# Reshaping an antibody against a DUF4304 protein

The surface this antibody Fv covers is mostly helical, mixing hydrophobic side chains with lysines and glutamates. It belongs to a DUF4304 domain-containing protein from Roseburia inulinivorans, shown here as what may be a single domain. Every structure, and every gain or loss in binding, is a computational estimate rather than a measurement.

Target sequence: MNNTEFKKIVQEITSKYGFMYCKKNYYYNSDKIIVVINLQKSNFDNSYYINYGFYVKDIHNDLQYPKNNECDITGRFLNETNKGIYQLDTMNAEELVVSLEKNILNSTTVSPIT

Starting design: VH: QVQLQESGPGLVKPSETLSLTCTVSGGSISRQFYDWGWIRQPPGKGLEWIGSIFNLKTTTYNPSLKSRVTISVDTSKNQFSLKMNSMTAADTAVYYCARLQSGPGLSPSGDSDYYKDYWGQGTLVTVSS VL: QSALTQPPSVSGAPGQRVAISCTGSSANPGSLIVTHWYQQLPRTAPKLLIYGFGRRASGVPDRFSGSQSGTSASLVITGLQPEDEADYFCQSLDIFSNVRVFGTGTKVTVL

Backbone model:
């Protein structure tokens, strides 16, 4: 798949699960945490890293749009083979959607903090 | 475990509004990313999805019914409801409420209940005319 | 009126293989469709068999399998058992729009 298809699928799936795109990141804002998703494109090949962060509201002063480095817990989404990289040349839309849904559900329903 | 139960009138006059309620027990409808839906089945015929509410926020309706259907939620009672206007004899059916599987997903941490569907037993609604 | 097309009935002897087709899903450009399969025993609510891209629901025997290609889907029952006599419905789900469409239903008869 190409960059346009990849970004479209990410936008559609994050939107379905209550994320809002703002300041070049995707934000899921709940009562106790903010989940941050950041797309990082490789400079050398047709790959992306999908970086996430958890921002715990109870221990901070109301930052609305935390960057990943301002989050309390950070990591990367894992693809279907448990690798932290999304290689667009070898991936189809089905594989991406399954991976996104799994990682998003993990980060919003069974968060390490909640 | 999660159980769903439909309640409402079994008989509706033509042109009137059907109002059904689904009561959820053994689990919370406020748990995120569930799709709570209404499905009907005319006697001896197939299933028809009426509409559903995803994540208690996004309501989607069958395009052929959209003009006369409203789905709503009452989180304080752990219930969701169907209103269908302008009932006709063609609307006579068994009406089910359900928690529907909403995507291709895997269990996010081995939570097998997350991907289970749950259905009420169904309630027959007859439109007398 | 946009029900998916299924054969009205299929039949087989115990131990045989039967297949149920589901056609007519209409994906808008840029949508992504998954096909669910439901079993309905007489006078009971439907039960999920297959969801997503062919995943088996909990407690469903592995003789049930689903596959999907383009606008077509198929449910296959191998080793047909008397208890498999039921109505079977496909359902398309547009993952992006959340719109669902049931198929017309197939009665499986075990001879």
């Amino acid at each position: 798949m190409n960059n346009t298809e990849f970004k479209k699928i990410v936008q559609e799936i994050t939107s379905k699960y209550g994320f809002m795109y703002c300041k070049k990141n995707y934000y899921y804002n709940s009562d106790k945490i903010i989940v941050v998703i950041n797309l990082q494109k490789s400079n050398f090949d047709n790959s992306y890293y999908i970086n996430y962060g958890f921002y715990v509201k109870d221990i901070h002063n109301d930052l609305q749009y935390p960057k990943n480095n301002e989050c309390d817990i950070t990591g990367r989404f894992l693809n279907e083979t448990n690798k932290g990289i999304y290689q667009l040349d070898t991936m189809n839309a089905e594989e991406l959607v399954v991976s996104l849904e799994k990682n998003i559900l993990n980060s919003t329903t069974v968060s390490p903090i909640t | 475990q999660v159980q769903l139960q439909e309640s409402g009138p079994g008989l509706v006059k033509p042109s009137e509004t059907l109002s059904l309620t689904c009561t959820v027990s053994g689990g919370s409808i406020s748990r995120q990313f569930y799709d709570w839906g209404w499905i009907r089945q005319p006697p001896g015929k197939g299933l028809e999805w009426i509409g559903s509410i995803f994540n208690l926020k996004t309501t989607t309706y069958n395009p052929s019914l959209k003009s006369r259907v409203t789905i709503s939620v009452d989180t304080s009672k752990n219930q969701f409801s169907l209103k269908m206007n302008s009932m006709t004899a063609a609307d006579t059916a068994v009406y089910y409420c359900a928690r529907l599987q909403s995507g291709p997903g895997l269990s996010p941490s081995g939570d097998s209940d997350y991907y289970k569907d749950y259905w009420g037993q169904g309630t027959l609604v007859t439109v007398s005319s | 009126q946009s029900a998916l097309t299924q054969p009205p009935s299929v039949s087989g002897a115990p131990g045989q293989r039967v297949a149920i087709s589901c056609t007519g899903s209409s994906a808008n450009p840029g949508s992504l469709i998954v096909t669910h399969w439901y079993q309905q025993l007489p006078r009971t609510a439907p039960k999920l068999l297959i969801y997503g891209f062919g995943r088996r629901a909990s407690g469903v025997p592995d003789r049930f399998s689903g596959s999907q290609s383009g606008t077509s889907a198929s449910l296959v029952i191998t080793g047909l058992q008397p208890e498999d006599e039921a109505d079977y419905f496909c359902q398309s789900l547009d993952i992006f729009s959340n719109v669902r469409v049931f198929g017309t239903g197939t009665k499986v008869t075990v001879l």

Numbering is sequential along each chain. Antibody residues are marked VH or VL, and unmarked residues belong to the target. Each candidate is built from and compared with the working design, the best so far.

## 1. VH F33Y and VL F96H

With VH F33Y and VL F96H, predicted affinity goes down. VH Phe33 in CDR-H1 lies against Tyr17, Tyr28, Leu105, Thr108 and Thr109, while VL Phe96 in CDR-L3 covers Glu12 and Ile13. The candidate has no reliable pose, but more polar rings may suit these largely hydrophobic spots poorly. The starting design stays.

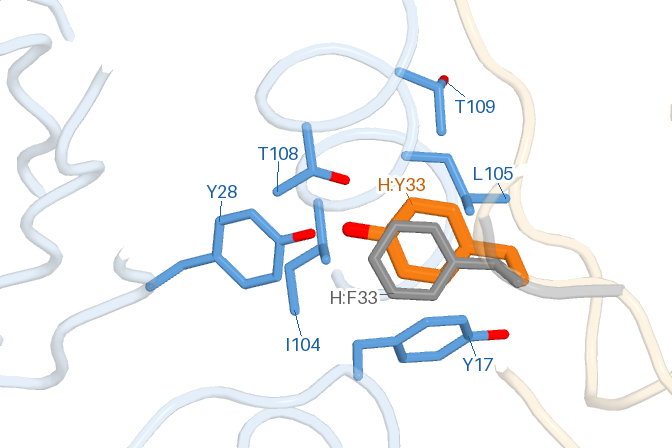
VH F33Y overlaid on the earlier pose near Tyr17, Tyr28 and Leu105, with the old side chain gray, the new orange and target residues blue. Dashes in these pictures mark polar contacts in a single prediction; a bond that most other predictions lack is treated as absent in the text.

## 2. VL I95L and VL V99L

As for VL I95L and VL V99L, both in CDR-L3, modelled binding improves. VL Ile95 packs against Lys16 and makes a backbone hydrogen bond to it, whereas leucine only grazes Lys16 and Val97. VL position 99 has no steady contact either way. The contacts do not explain the gain, but both mutations are kept.

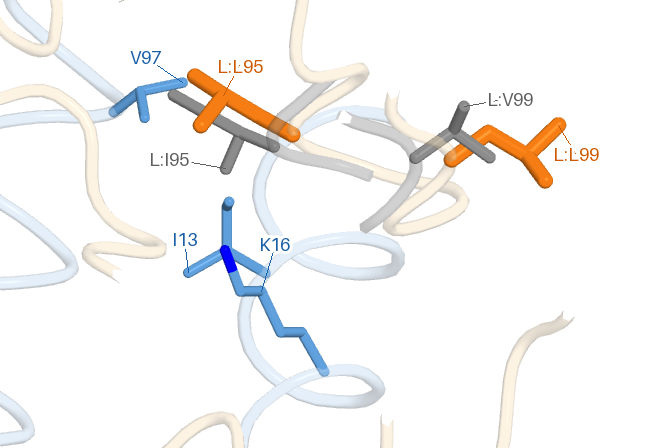
VL I95L and VL V99L, with Ile13, Lys16 and Val97.

## 3. VH Q101Y and VH P104A

Next to the working design, the VH Q101Y and VH P104A candidate is predicted to bind better. In CDR-H3, VH Ala104 trades proline's packing on Val97, Val98 and Glu101 for a backbone hydrogen bond to Glu101, plausibly using the amide hydrogen that proline lacks. VH Tyr101 just brushes Glu101, and VL Asn98 gains a hydrogen bond to Lys16. Both mutations carry forward.

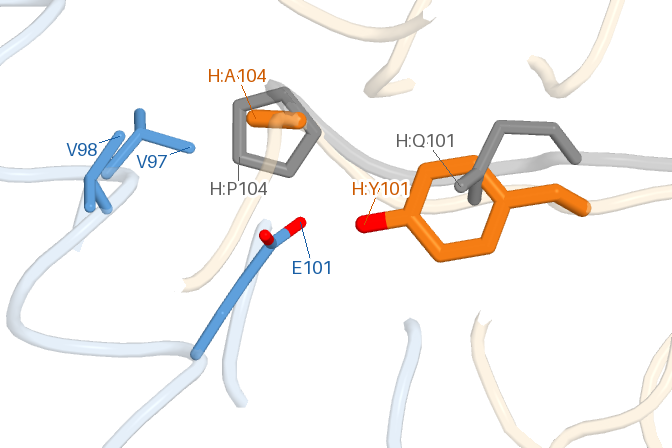
VH P104A and VH Q101Y, with Val97, Val98 and Glu101.

## 4. VH F54L and VH L106F

VH F54L and VH L106F are expected to weaken binding greatly. In CDR-H2, VH Leu54 keeps the phenylalanine's contact with Lys16 but loses Tyr17. VH Phe106 packs against Lys102, which leucine only skimmed. The pose shifts, VH Phe33 leaves Tyr28 and Thr108, and the VL Asn98 bond breaks. Both mutations are dropped.

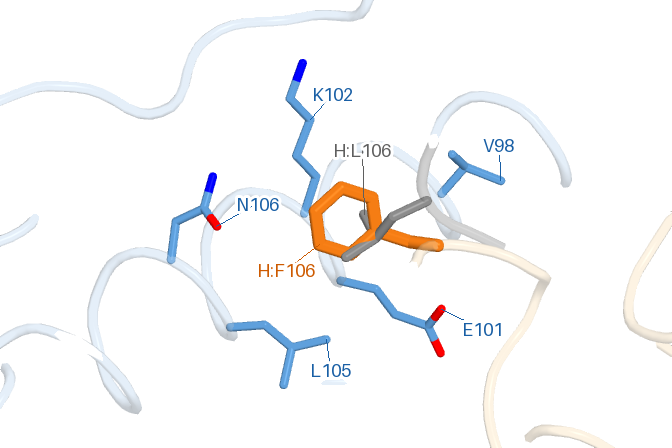
VH L106F, with Val98, Glu101, Lys102 and Leu105.

## 5. VH Y115D and VL T35Y

With VH Y115D in CDR-H3 and VL T35Y in CDR-L1, predicted affinity goes up. Neither position touches the target steadily, before or after. VH Pro108 gains contact with Leu105 while VH Phe33 loses Tyr28, so the effect may be indirect, through loop shape. Both join the working design.

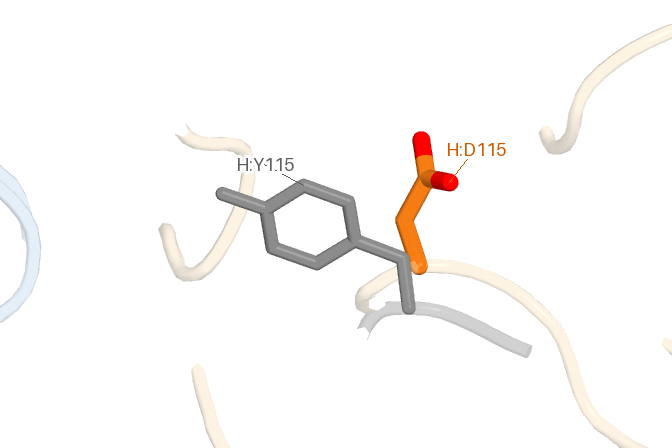
VH Y115D, with no target residue close enough to draw.

## 6. VH S102D and VL L32Y

In the case of VH S102D and VL L32Y, modelled binding suffers badly. VH Asp102 retains serine's backbone bond to Lys16, and VL Tyr32 in CDR-L1 covers Ala93 and Val97 as leucine does. However, the pose moves, breaking the bonds from VL Gly30 to Lys8 and VL Asn98 to Lys16. The added charge or bulk may be responsible. Neither is kept.

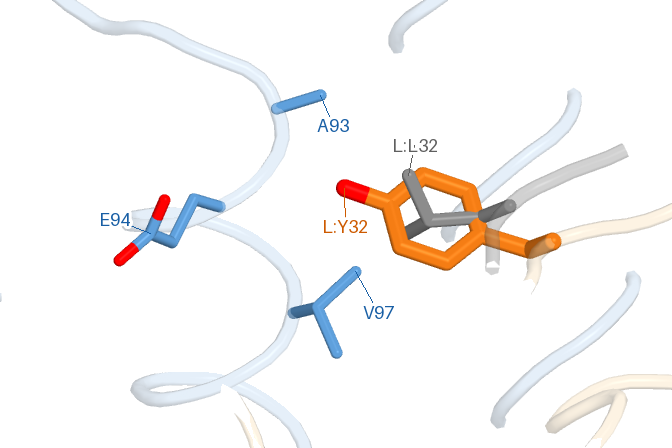
VL L32Y, with Ala93, Glu94 and Val97.

## 7. VH A104H and VL N98G

Against the working design, the VH A104H and VL N98G candidate is predicted to bind far worse. No dependable pose emerges. Glycine has no side chain to replace asparagine's at Lys16, and histidine may crowd the place where alanine bonds to Glu101. The working design stands.

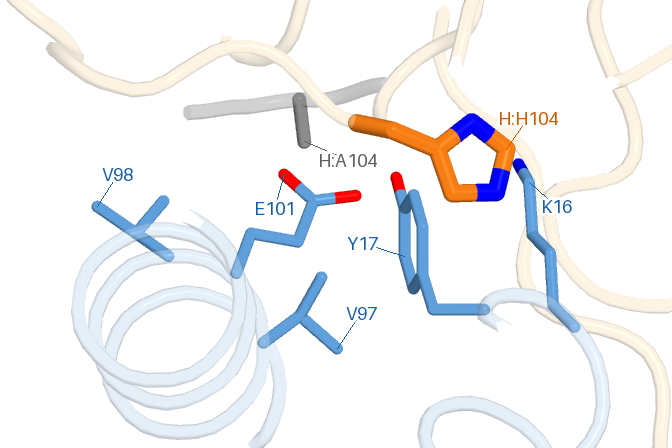
VH A104H overlaid on the earlier pose, near Val97, Val98 and Glu101.

## 8. VH A104P and VL L95I

The reversions VH A104P and VL L95I are expected to weaken binding. Proline recovers its packing on Val97, Val98 and Glu101 but gives up the hydrogen bond. VL Ile95 keeps the backbone bond to Lys16 that leucine now makes, and adds Val97. More packing need not mean a better design, and both reversions are discarded.

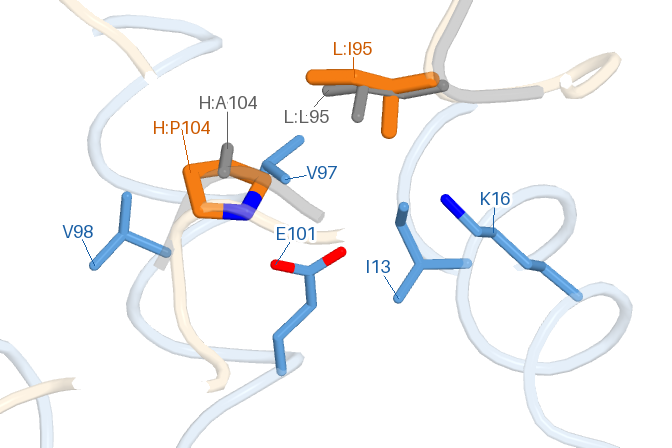
VL L95I and VH A104P, with Lys16, Val97, Val98 and Glu101.

## 9. VH G103V and VH Y114R

With VH G103V and VH Y114R in CDR-H3, predicted affinity falls sharply. Valine presses against Glu101, which glycine hardly touches, and arginine takes over tyrosine's contact with Leu105. VL Phe96 loses Ile9 and VL Asn98 loses Lys16. Valine may strain the loop, or a charge may suit Leu105 poorly. Neither is retained.

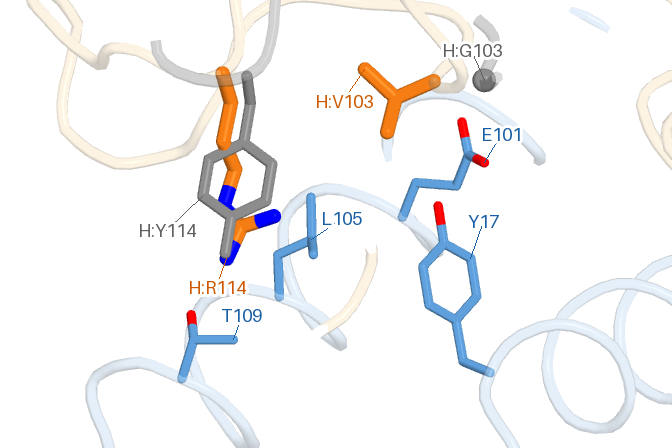
VH G103V and VH Y114R, with Tyr17, Glu101 and Leu105.

## 10. VL F53G and VL L95F

As for VL F53G and VL L95F, modelled binding suffers heavily. Removing the CDR-L2 ring abandons Glu94 and Val98. VL Phe95 keeps the backbone bond and spreads across Ile13, Lys16, Tyr17, Val97 and Glu101, but VL Gly30 loses Lys8 and VL Phe96 loses Ile9. The new packing apparently cannot compensate, and the pair is dropped.

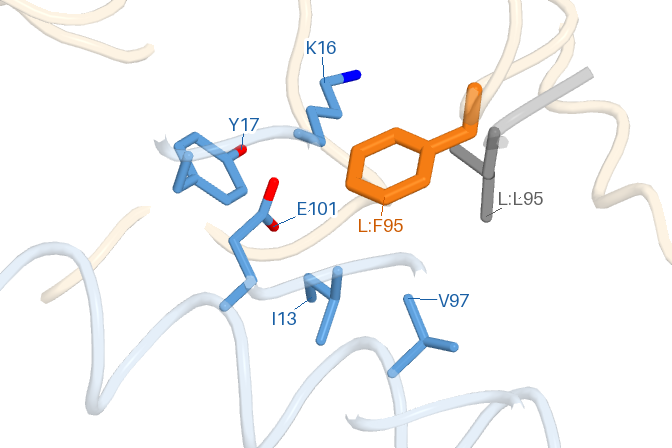
VL L95F, with Ile13, Lys16, Tyr17, Val97 and Glu101.

## 11. VL F96N and VL N98Y

Beside the working design, the VL F96N and VL N98Y candidate is predicted to bind much worse. Its pose is uncertain. A small polar amide probably cannot replace the ring covering Ile9, Glu12 and Ile13, and tyrosine may not reproduce asparagine's bond to Lys16. Neither carries forward.

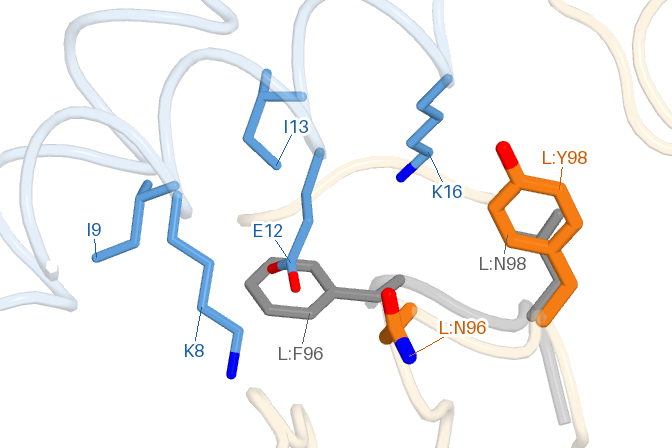
VL F96N and VL N98Y, with Ile9, Glu12, Ile13 and Lys16.

## 12. VH A104L and VH P108S

VH A104L and VH P108S are expected to weaken binding substantially. Leucine keeps the backbone bond to Glu101 and adds Val97 and Val98. Serine gives up proline's hydrophobic contact with Leu105 and only grazes Lys102. Both VL Leu95 and VL Asn98 lose their bonds to Lys16, suggesting that CDR-H3 changes reach the other chain. The working design is unchanged.

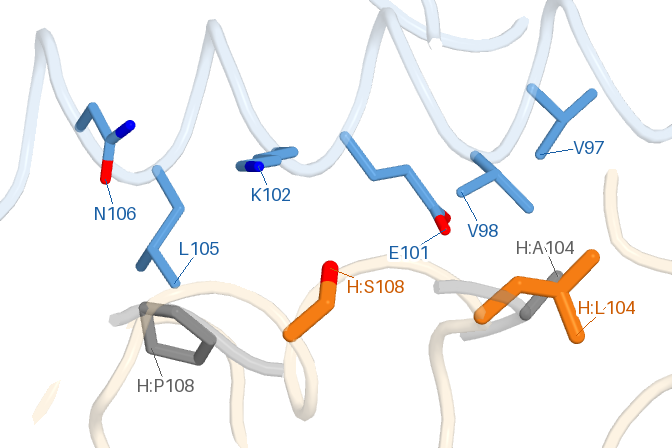
VH A104L and VH P108S, with Val97, Val98, Glu101 and Leu105.

## 13. VH S102A and VL F53Y

With VH S102A and VL F53Y, predicted affinity rises. Alanine preserves the bond to Lys16, which uses the backbone and needs no serine hydroxyl. Tyrosine covers Glu94 and Val98 as phenylalanine does, and its hydroxyl may suit this partly polar spot. VL Leu32 gains Ile9. Both mutations are adopted.

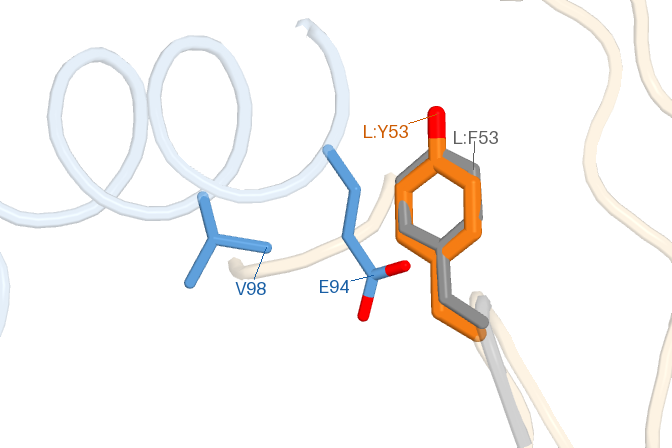
VL F53Y, with Glu94 and Val98.

## 14. VH A104F and VL N98D

In the case of VH A104F and VL N98D, modelled binding deteriorates markedly. Aspartate could in principle pair with Lys16, but no trustworthy pose shows whether it does. Phenylalanine may be too large for alanine's place by Glu101. Both are discarded.

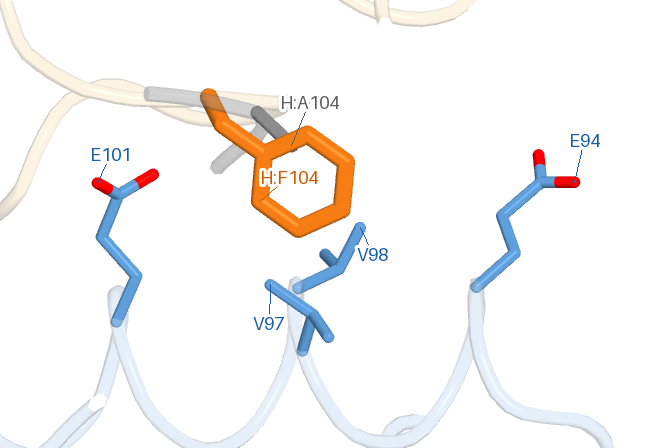
VH A104F, with Glu94, Val97, Val98 and Glu101.

## 15. VL Y53F and VL L95I

Compared with the working design, the VL Y53F and VL L95I candidate is predicted to bind worse. The ring still covers Glu94 and Val98, and the backbone bond to Lys16 survives. VL Leu32 loses Ile9, but otherwise the contacts explain little. VL Tyr53 and VL Leu95 stay.

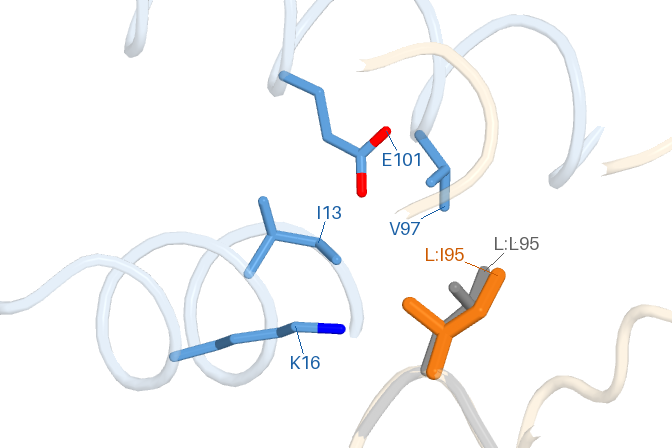
VL L95I, with Ile13, Lys16, Val97 and Glu101.

## 16. VH L106M and VL N98R

VH L106M and VL N98R are expected to weaken binding severely. The candidate has no reliable pose. VH Leu106 now rests against Tyr17 and Glu101, where flexible methionine may fit less snugly, and arginine would bring a positive charge toward Lys16. Neither is kept.

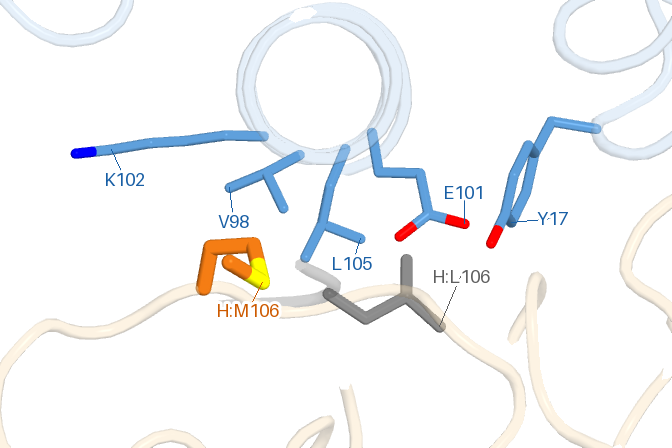
VH L106M overlaid on the earlier pose, near Tyr17 and Glu101.

## 17. VH A102W and VL N98W

With VH A102W and VL N98W, predicted affinity drops steeply. VH Trp102 keeps its backbone bond and adds packing and a hydrogen bond to Tyr17, but VH Leu106 loses Tyr17 and VH Gln32 loses Thr109. VL Trp98 lies against Lys16 without hydrogen bonding, and the VL Leu95 bond also goes. The large rings seem to displace existing contacts, and both are dropped.

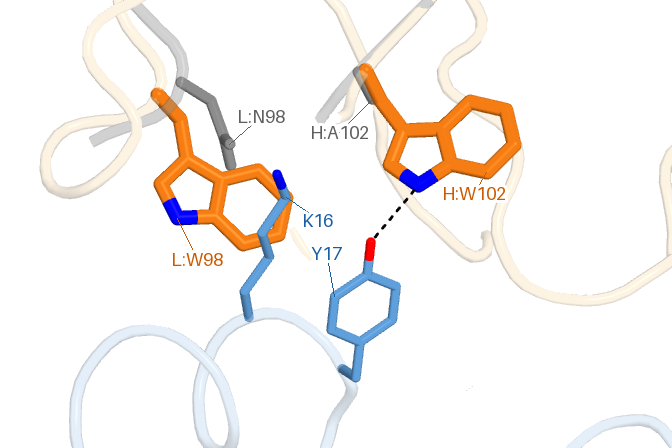
VH A102W and VL N98W, with Lys16 and Tyr17.

## The resulting design

Candidate 13 is the best overall, with a confidently modelled interface and far better predicted binding than the start. It carries VH Q101Y, S102A, P104A and Y115D, and VL T35Y, F53Y, I95L and V99L.

Final design: VH: QVQLQESGPGLVKPSETLSLTCTVSGGSISRQFYDWGWIRQPPGKGLEWIGSIFNLKTTTYNPSLKSRVTISVDTSKNQFSLKMNSMTAADTAVYYCARLYAGAGLSPSGDSDYDKDYWGQGTLVTVSS VL: QSALTQPPSVSGAPGQRVAISCTGSSANPGSLIVYHWYQQLPRTAPKLLIYGYGRRASGVPDRFSGSQSGTSASLVITGLQPEDEADYFCQSLDLFSNLRVFGTGTKVTVL

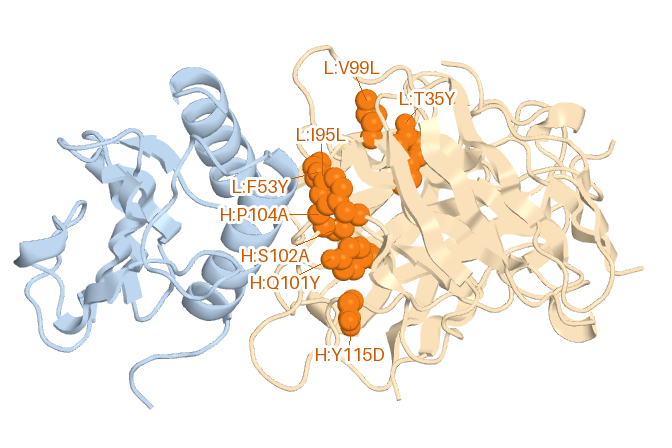
The final complex, with the target pale blue, the antibody pale orange and mutated side chains as orange spheres.

## What this target wants

Because mutations come in pairs, individual preferences are inferences. The predictions favor hydrogen bonds around Lys16, from the backbones of VH Ala102 and VL Leu95 and from VL Asn98. Every candidate replacing that asparagine fares far worse. They also favor a compact CDR-H3, with VH Ala104 and VH Gly105 offering their backbones to Glu101.

Around these bonds, the predictions favor aromatic cover: VH Phe33 and VH Phe54 at Tyr17, VH Tyr114 at Leu105, VL Phe96 at Ile9 and Ile13, and VL Tyr53 at Glu94 and Val98. Aliphatic VH Leu106, VH Pro108 and VL Leu32 complete the packing.

They disfavor bulk at VH positions 102 to 104, polar replacements for VL Phe96, and extra packing that costs the hydrogen bonds to Lys16.